Client: The target is an EF-hand domain-containing protein from Bangiophyceae.

Target sequence: MGANASTLLDDDITEIVASSSFSKEEIEQLYGRFQKLDRNGSGTIDASEFLMIPELAMNPLVPRVVQLFDGVNFKEFVRLLSAFGKSAPRETRIDFLFRFYDVDGDGAVSESDVCSIFRLLVGDNLDDTTVRRIVRQAMLDFGAGVEPLSETDGNESADSGNFRCRPLTREDFCRKLQQVELDRILQISI

Starting minibinder: MKFIEELDELMEEYKDGKKSFEEVVKKARELLKDVNENGDLDDDEVKSLYRFFKFLLLKQFYRNKR

Co-folded model of the target and the binder:
Amino acid sequence: MGANASTLLDDDITEIVASSSFSKEEIEQLYGRFQKLDRNGSGTIDASEFLMIPELAMNPLVPRVVQLFDGVNFKEFVRLLSAFGKSAPRETRIDFLFRFYDVDGDGAVSESDVCSIFRLLVGDNLDDTTVRRIVRQAMLDFGAGVEPLSETDGNESADSGNFRCRPLTREDFCRKLQQVELDRILQISI
Amino acid sequence: MKFIEELDELMEEYKDGKKSFEEVVKKARELLKDVNENGDLDDDEVKSLYRFFKFLLLKQFYRNKR
Repeated sequence: MGANASTLLDDDITEIVASSSFSKEEIEQLYGRFQKLDRNGSGTIDASEFLMIPELAMNPLVPRVVQLFDGVNFKEFVRLLSAFGKSAPRETRIDFLFRFYDVDGDGAVSESDVCSIFRLLVGDNLDDTTVRRIVRQAMLDFGAGVEPLSETDGNESADSGNFRCRPLTREDFCRKLQQVELDRILQISI
Repeated sequence: MKFIEELDELMEEYKDGKKSFEEVVKKARELLKDVNENGDLDDDEVKSLYRFFKFLLLKQFYRNKR
């Protein structure tokens, strides 16, 4: 495995360099870090190792980020990290954000998904009703459509008020994040 | 100090680099704990809180973590 792992790594480095913004040297350093996170040698990350780094454990978003990295191979590890690079394509960053918010992994960002992320930031300091109020504002800001409550909604239709926000698609994220990028740049210039 | 004014000051401290992301979140949680004990947020406070956390989340994803 060791000699073949060296050969396999060279092939993987070539493919990853072609598909990423990282240099060969950076990819080799990342592989060293990946191997430390793959303590059992399975070829995939045990992301619980991130939580043993005290500086990371203090960041309230780390538990969600850790979930995204859990069980990934080296190619996926590099792909996820590439969203954080200063040269990352916008589409790569938007894809990461969408996956970050899509907590249940169903391909759409529901109010429930956004509540889960917002709860990471606020902890137990707001009740569920207030969190849902804030999350609905966020969903509307991201362009979620408004649907009238229907009698076919599940057991919780009575507590949702007069409407619900449809889950956000990846297209909704693309549209809003392009707008936010422009707004933020303009604010800083002023 | 009103809750909205405290959030605005905290946002400015973050923009000026006087506080880290983790320090800002910790302080915001302290403010929220006080408000939650004193009653519900009104609509303006909800919007202010949304803007505050939206700004923080966007900054995290458009500034590369070290």

Consultant: Every structure and binding outcome here is computed, not measured.

Client: Is F61Y in the binder a good or bad idea for binding?

Consultant: Neither, really; predicted binding holds steady. Loop residue F61 rests against the target's L97 and F100, whereas tyrosine only grazes L97 and L186. The added hydroxyl seems to offer nothing on this nonpolar patch, so the starting design remains the baseline.

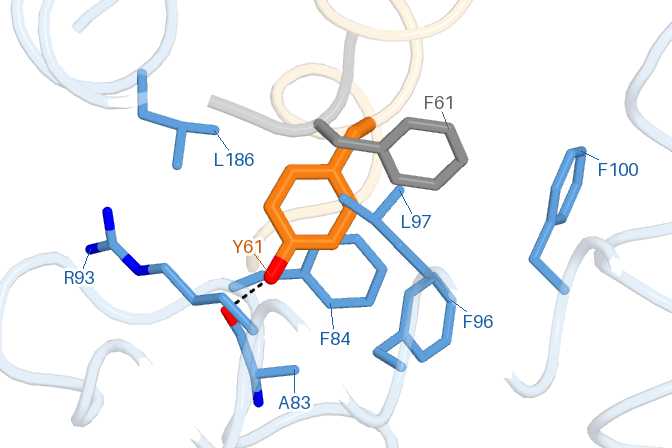
F61Y near target F96, L97, F100 and L186, with the old side chain gray, the new one orange and target residues blue. The close-ups each come from a single predicted structure, whose polar contacts are dashed; the description keeps to bonds found in a majority of the models.

Client: Would the F21N variant lose its grip on the target?

Consultant: Yes, its predicted grip loosens. F21, in the binder's second helix, lies against target N59, P60, L61 and L121. With asparagine, no reliable bound arrangement emerges, probably because a small polar amide cannot cover that largely hydrophobic surface. F21 stays.

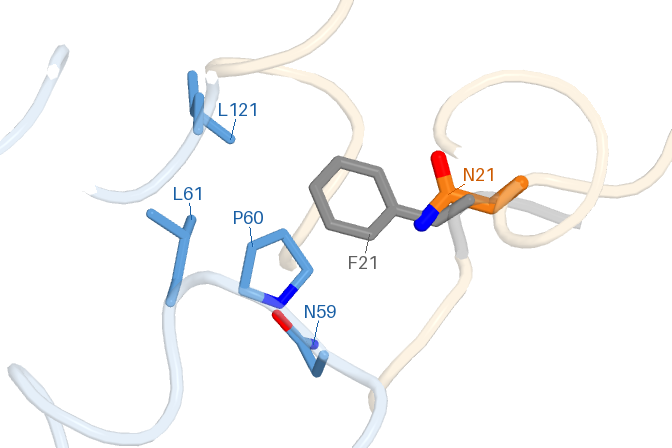
F21N beside target N59, P60, L61 and L121.

Client: What is the net effect of R29Q?

Consultant: No net effect on binding is predicted. In helix 2, R29 hydrogen-bonds to the backbone of target L120 and L121 and touches V122. Glutamine keeps the L121 bond and the V122 contact, suggesting that the positive charge is dispensable. The baseline keeps R29.

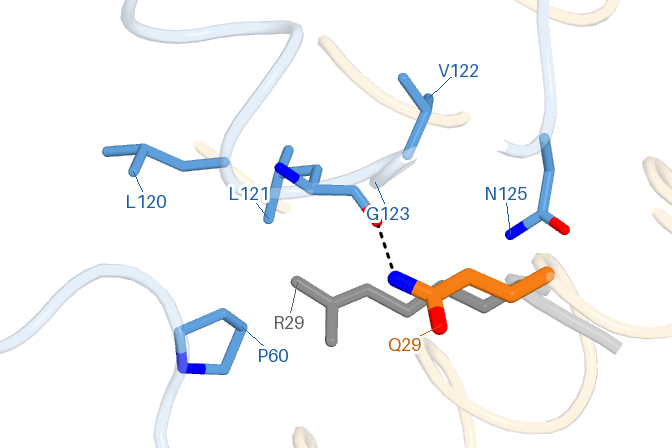
R29Q beside target L120, L121 and V122.

Client: Is F53I likely to hurt the interaction?

Consultant: No, it is predicted to help. F53, in helix 3, meets target F118, L121 and V122. Isoleucine retains only F118, but other contacts appear: binder N36 with target L126, binder Y50 with target F118, and binder L57 with target I117. A smaller hydrophobic side chain may let its neighbors settle closer. F53I joins the baseline.

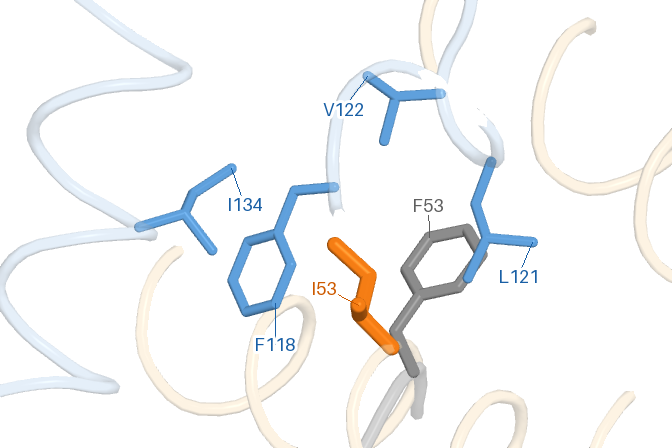
F53I among target F118, L121, V122 and I134.

Client: I'm deciding whether to order the Y62F variant. Does it bind better or worse than the baseline?

Consultant: Better; predicted binding improves. In the baseline, Y62 on the binder's strand has no stable partner, while phenylalanine reaches target R93 and I188. Removing the hydroxyl plausibly makes the ring easier to bury. Y62F carries forward.

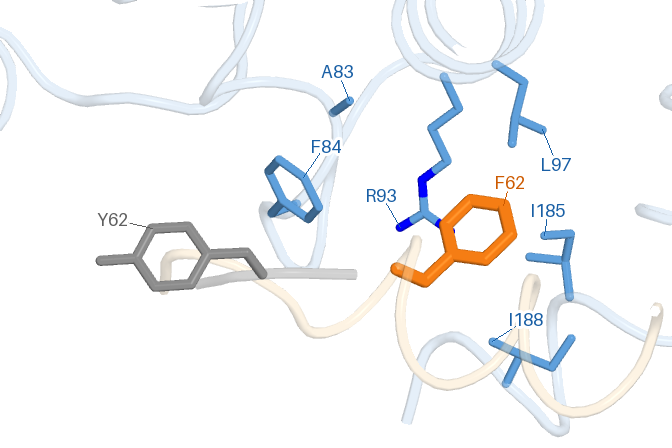
Y62F near target F84, R93 and I188, with the old binder laid onto the new pose.

Client: Is the E37D variant worse at binding than the baseline?

Consultant: No, they are predicted to be comparable. Neither acidic side chain engages the target steadily from this helix 2 position, so its length probably matters little. E37 stays.

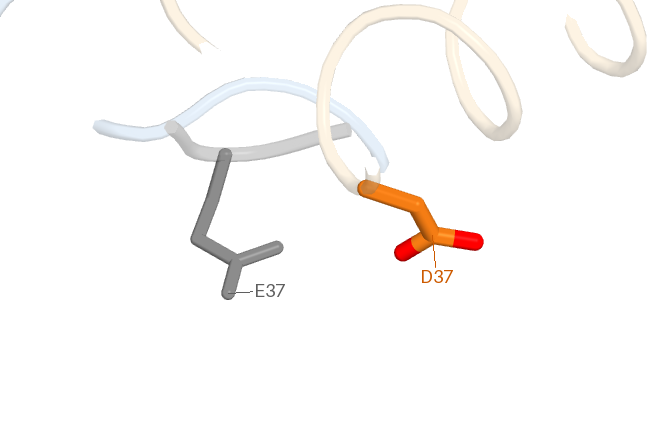
E37D, with the old binder laid onto the new pose and no target residue close enough to draw.

Client: F61V/F62Q: good idea or bad idea?

Consultant: Bad idea; predicted binding drops sharply. Binder F61 sits against target F96, L97 and F100, and binder F62 against target R93 and I188. Valine merely brushes target D183, and glutamine target R184. Losing the rings' hydrophobic packing is the likely cause, though the blame cannot be divided between the changes. Both phenylalanines stay.

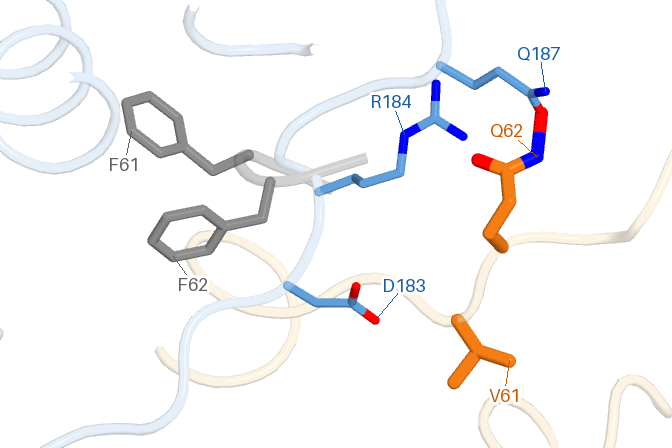
F61V/F62Q near target D183, R184 and Q187, with the old binder laid onto the new pose.

Client: Would the L41Q variant lose grip?

Consultant: Yes, its modelled grip loosens greatly. L41, in the loop between helices 2 and 3, leans on target T130 while its backbone hydrogen-bonds to target R133. The glutamine variant cannot be placed on the target with confidence. Glutamine has the same backbone groups, so leucine's nonpolar side chain may be what holds the loop in position. L41 stays.

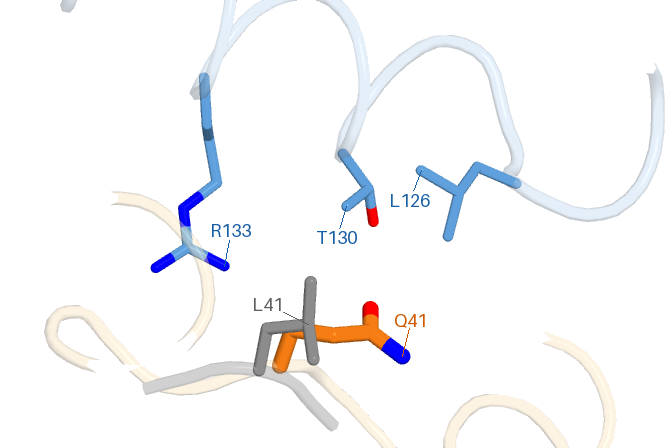
L41Q near target L126, T130 and R133, with the variant laid onto the earlier design's pose.

Client: What is the net effect of L32F/N64W?

Consultant: A net gain in predicted binding. In helix 2, F32 keeps leucine's contacts with target V122 and L126 and adds N125. On the strand, N64 has no steady partner, but tryptophan nestles among target F50, F77, L81 and I188, and its backbone hydrogen-bonds to that of target Q187 and S189. Burying a large ring while pairing strands is an attractive explanation, although neither change is tested alone. Both enter the baseline.

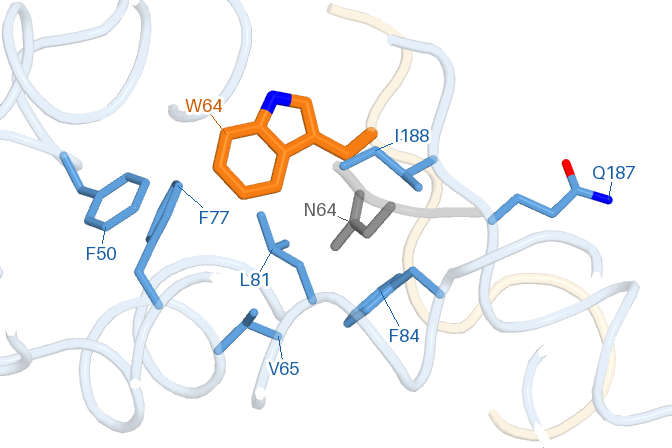
N64W among target F50, F77, L81, Q187 and I188.

Client: Is K54F likely to hurt the interaction?

Consultant: Yes, it is predicted to hurt. K54, in helix 3, forms a salt bridge with target D141, despite lying near the target's positively charged K176. Phenylalanine trades that bridge for contact with target F142, and the binder shifts. The charge pair appears to be worth more than the new nonpolar contact, so K54 stays.

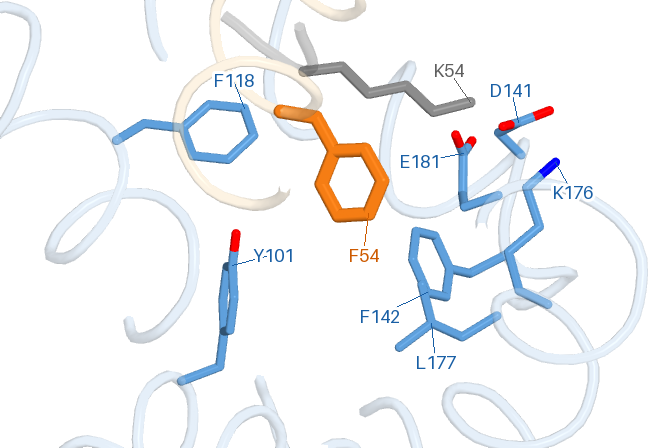
K54F near target D141, F142 and K176.

Client: If I order the E30H variant, should I expect better or worse binding?

Consultant: Neither; it is predicted to be about the same. E30, in helix 2, only skims target N125, and histidine makes no lasting contact. The position looks peripheral, and the baseline keeps E30.

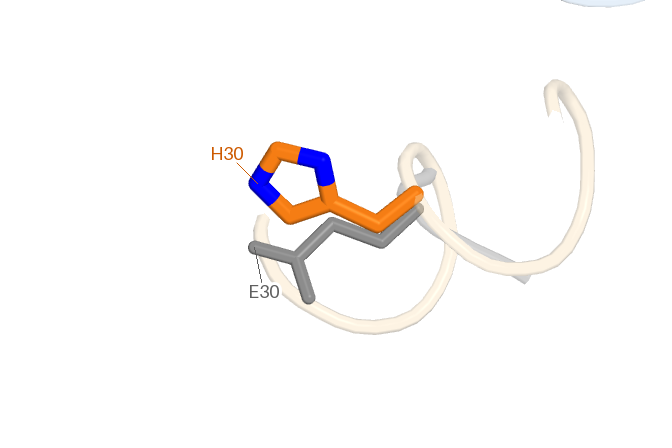
E30H, with no target residue close enough to draw.

Client: Is the K33R/L49I variant worse at binding?

Consultant: No, it is predicted to be better. In helix 2, arginine touches target N125 just as lysine does. In helix 3, I49 keeps leucine's contact with target I134 and adds L126. Isoleucine's branching may suit that hydrophobic surface, but the gain belongs to the pair of changes, and it comes despite lost hydrogen bonds to target N125 and D127. Both carry forward.

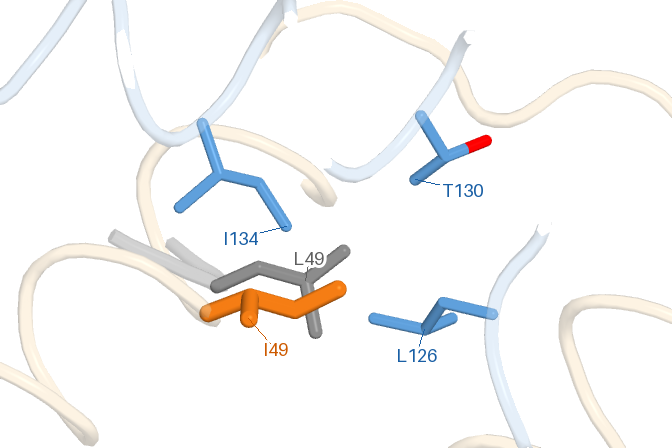
L49I beside target L126, T130 and I134.

Client: Is V46Q a good or bad idea?

Consultant: Bad idea; computed binding drops. Both side chains reach target R133 and I134 from helix 3. With glutamine, however, target R133 loses its hydrogen bond to the backbone of binder L41 and its salt bridge to binder D43. The longer, polar side chain may disturb that network, so V46 stays.

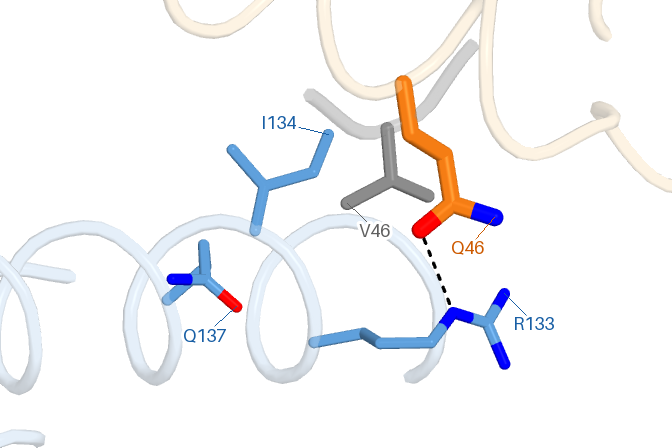
V46Q beside target R133, I134 and Q137.

Client: Would the N36Q/K54F variant lose grip?

Consultant: Yes, its grip is expected to loosen. N36, in helix 2, touches target L126; glutamine keeps that and adds hydrogen bonds to target T130 and the D127 backbone. F54 meets target F142, K176 and V180, but again gives up the D141 salt bridge. That loss is the likely culprit, given how K54F fares alone, while the effect of N36Q itself is unknown. Neither is kept.

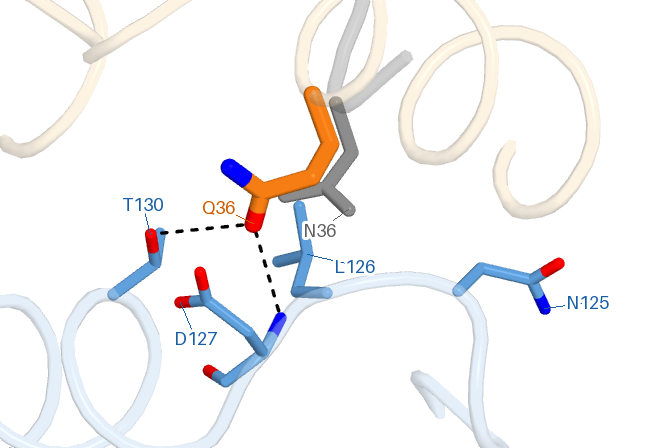
N36Q near target N125, L126, D127 and T130.

Client: What is the net effect of F61L/R66Q?

Consultant: No net change in predicted binding. At position 61, leucine keeps the ring's contacts with target L61, F100 and L186, loses F96 and L97, and makes a backbone hydrogen bond to target I185 instead of N59. At the binder's tip, R66 pairs backbones with target S189, whereas glutamine only brushes target R33 and S189. Leucine may be large and nonpolar enough to stand in for the ring, but the baseline is unchanged.

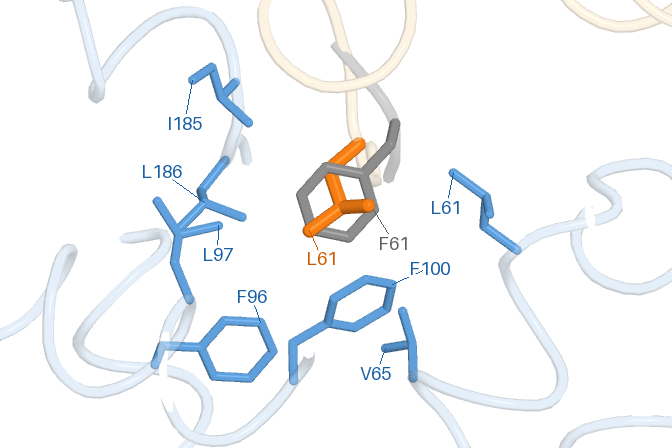
F61L among target L61, F96, L97, F100, I185 and L186.

Client: Is F32Y/D42H likely to hurt the interaction?

Consultant: No, it is predicted to stay about the same. Tyrosine meets target V122, N125 and L126 as phenylalanine does, and loop position 42 hardly reaches target R133 with either side chain. Both changes appear tolerated together, but neither is adopted.

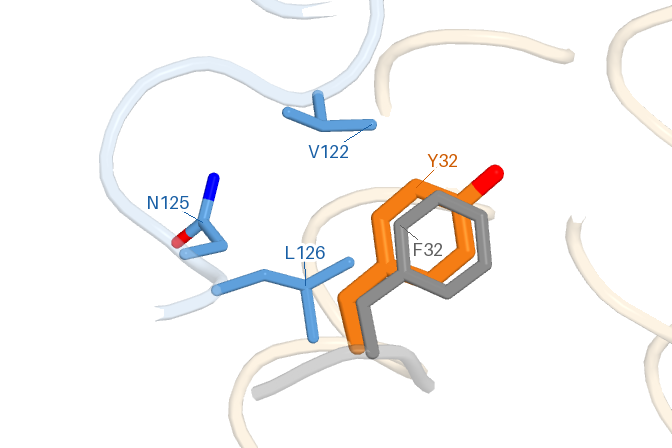
F32Y beside target V122, N125 and L126.

Client: Which design is best overall?

Consultant: The one carrying L32F/K33R/L49I/F53I/Y62F/N64W. It is predicted to bind far better than the start, and its interface is modelled with confidence.

Final sequence: MKFIEELDELMEEYKDGKKSFEEVVKKARELFRDVNENGDLDDDEVKSIYRFIKFLLLKQFFRWKR

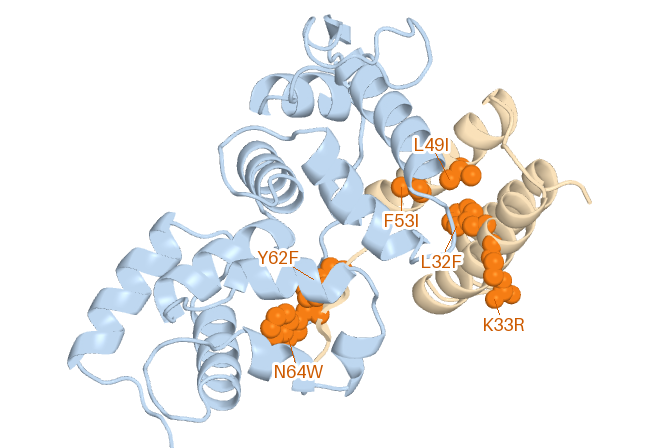
The whole final complex, with the target pale blue, the binder pale orange and side chains that differ from the start as orange spheres.

Client: What does this target want from a binder?

Consultant: The predictions favor large hydrophobic side chains near the binder's C-terminus. In the final model, binder F61 covers target F96, L97 and F100, and binder F62 now lies against target L56, V62, V65 and F84. Binder W64 sits among target L37, F50, F77, L81 and I188 while pairing backbones with S189.

Along helix 2, they favor F21 against target N59 and P60, and an aromatic ring at 32 fits against target V122 and L126. Helix 3 does best with compact, branched hydrophobic residues: V46 and I49 by target I134, and I53 by target F118. Polar anchors complete the interface, with binder K54 bridging to target D141, and binder D43 and the L41 backbone holding target R133.

The predictions argue against polar amides at binder positions 21, 41 and 46, against trading K54 for phenylalanine, and against replacing both rings at 61 and 62 with small or polar side chains. The changes tried at 29, 30 and 37 make little predicted difference.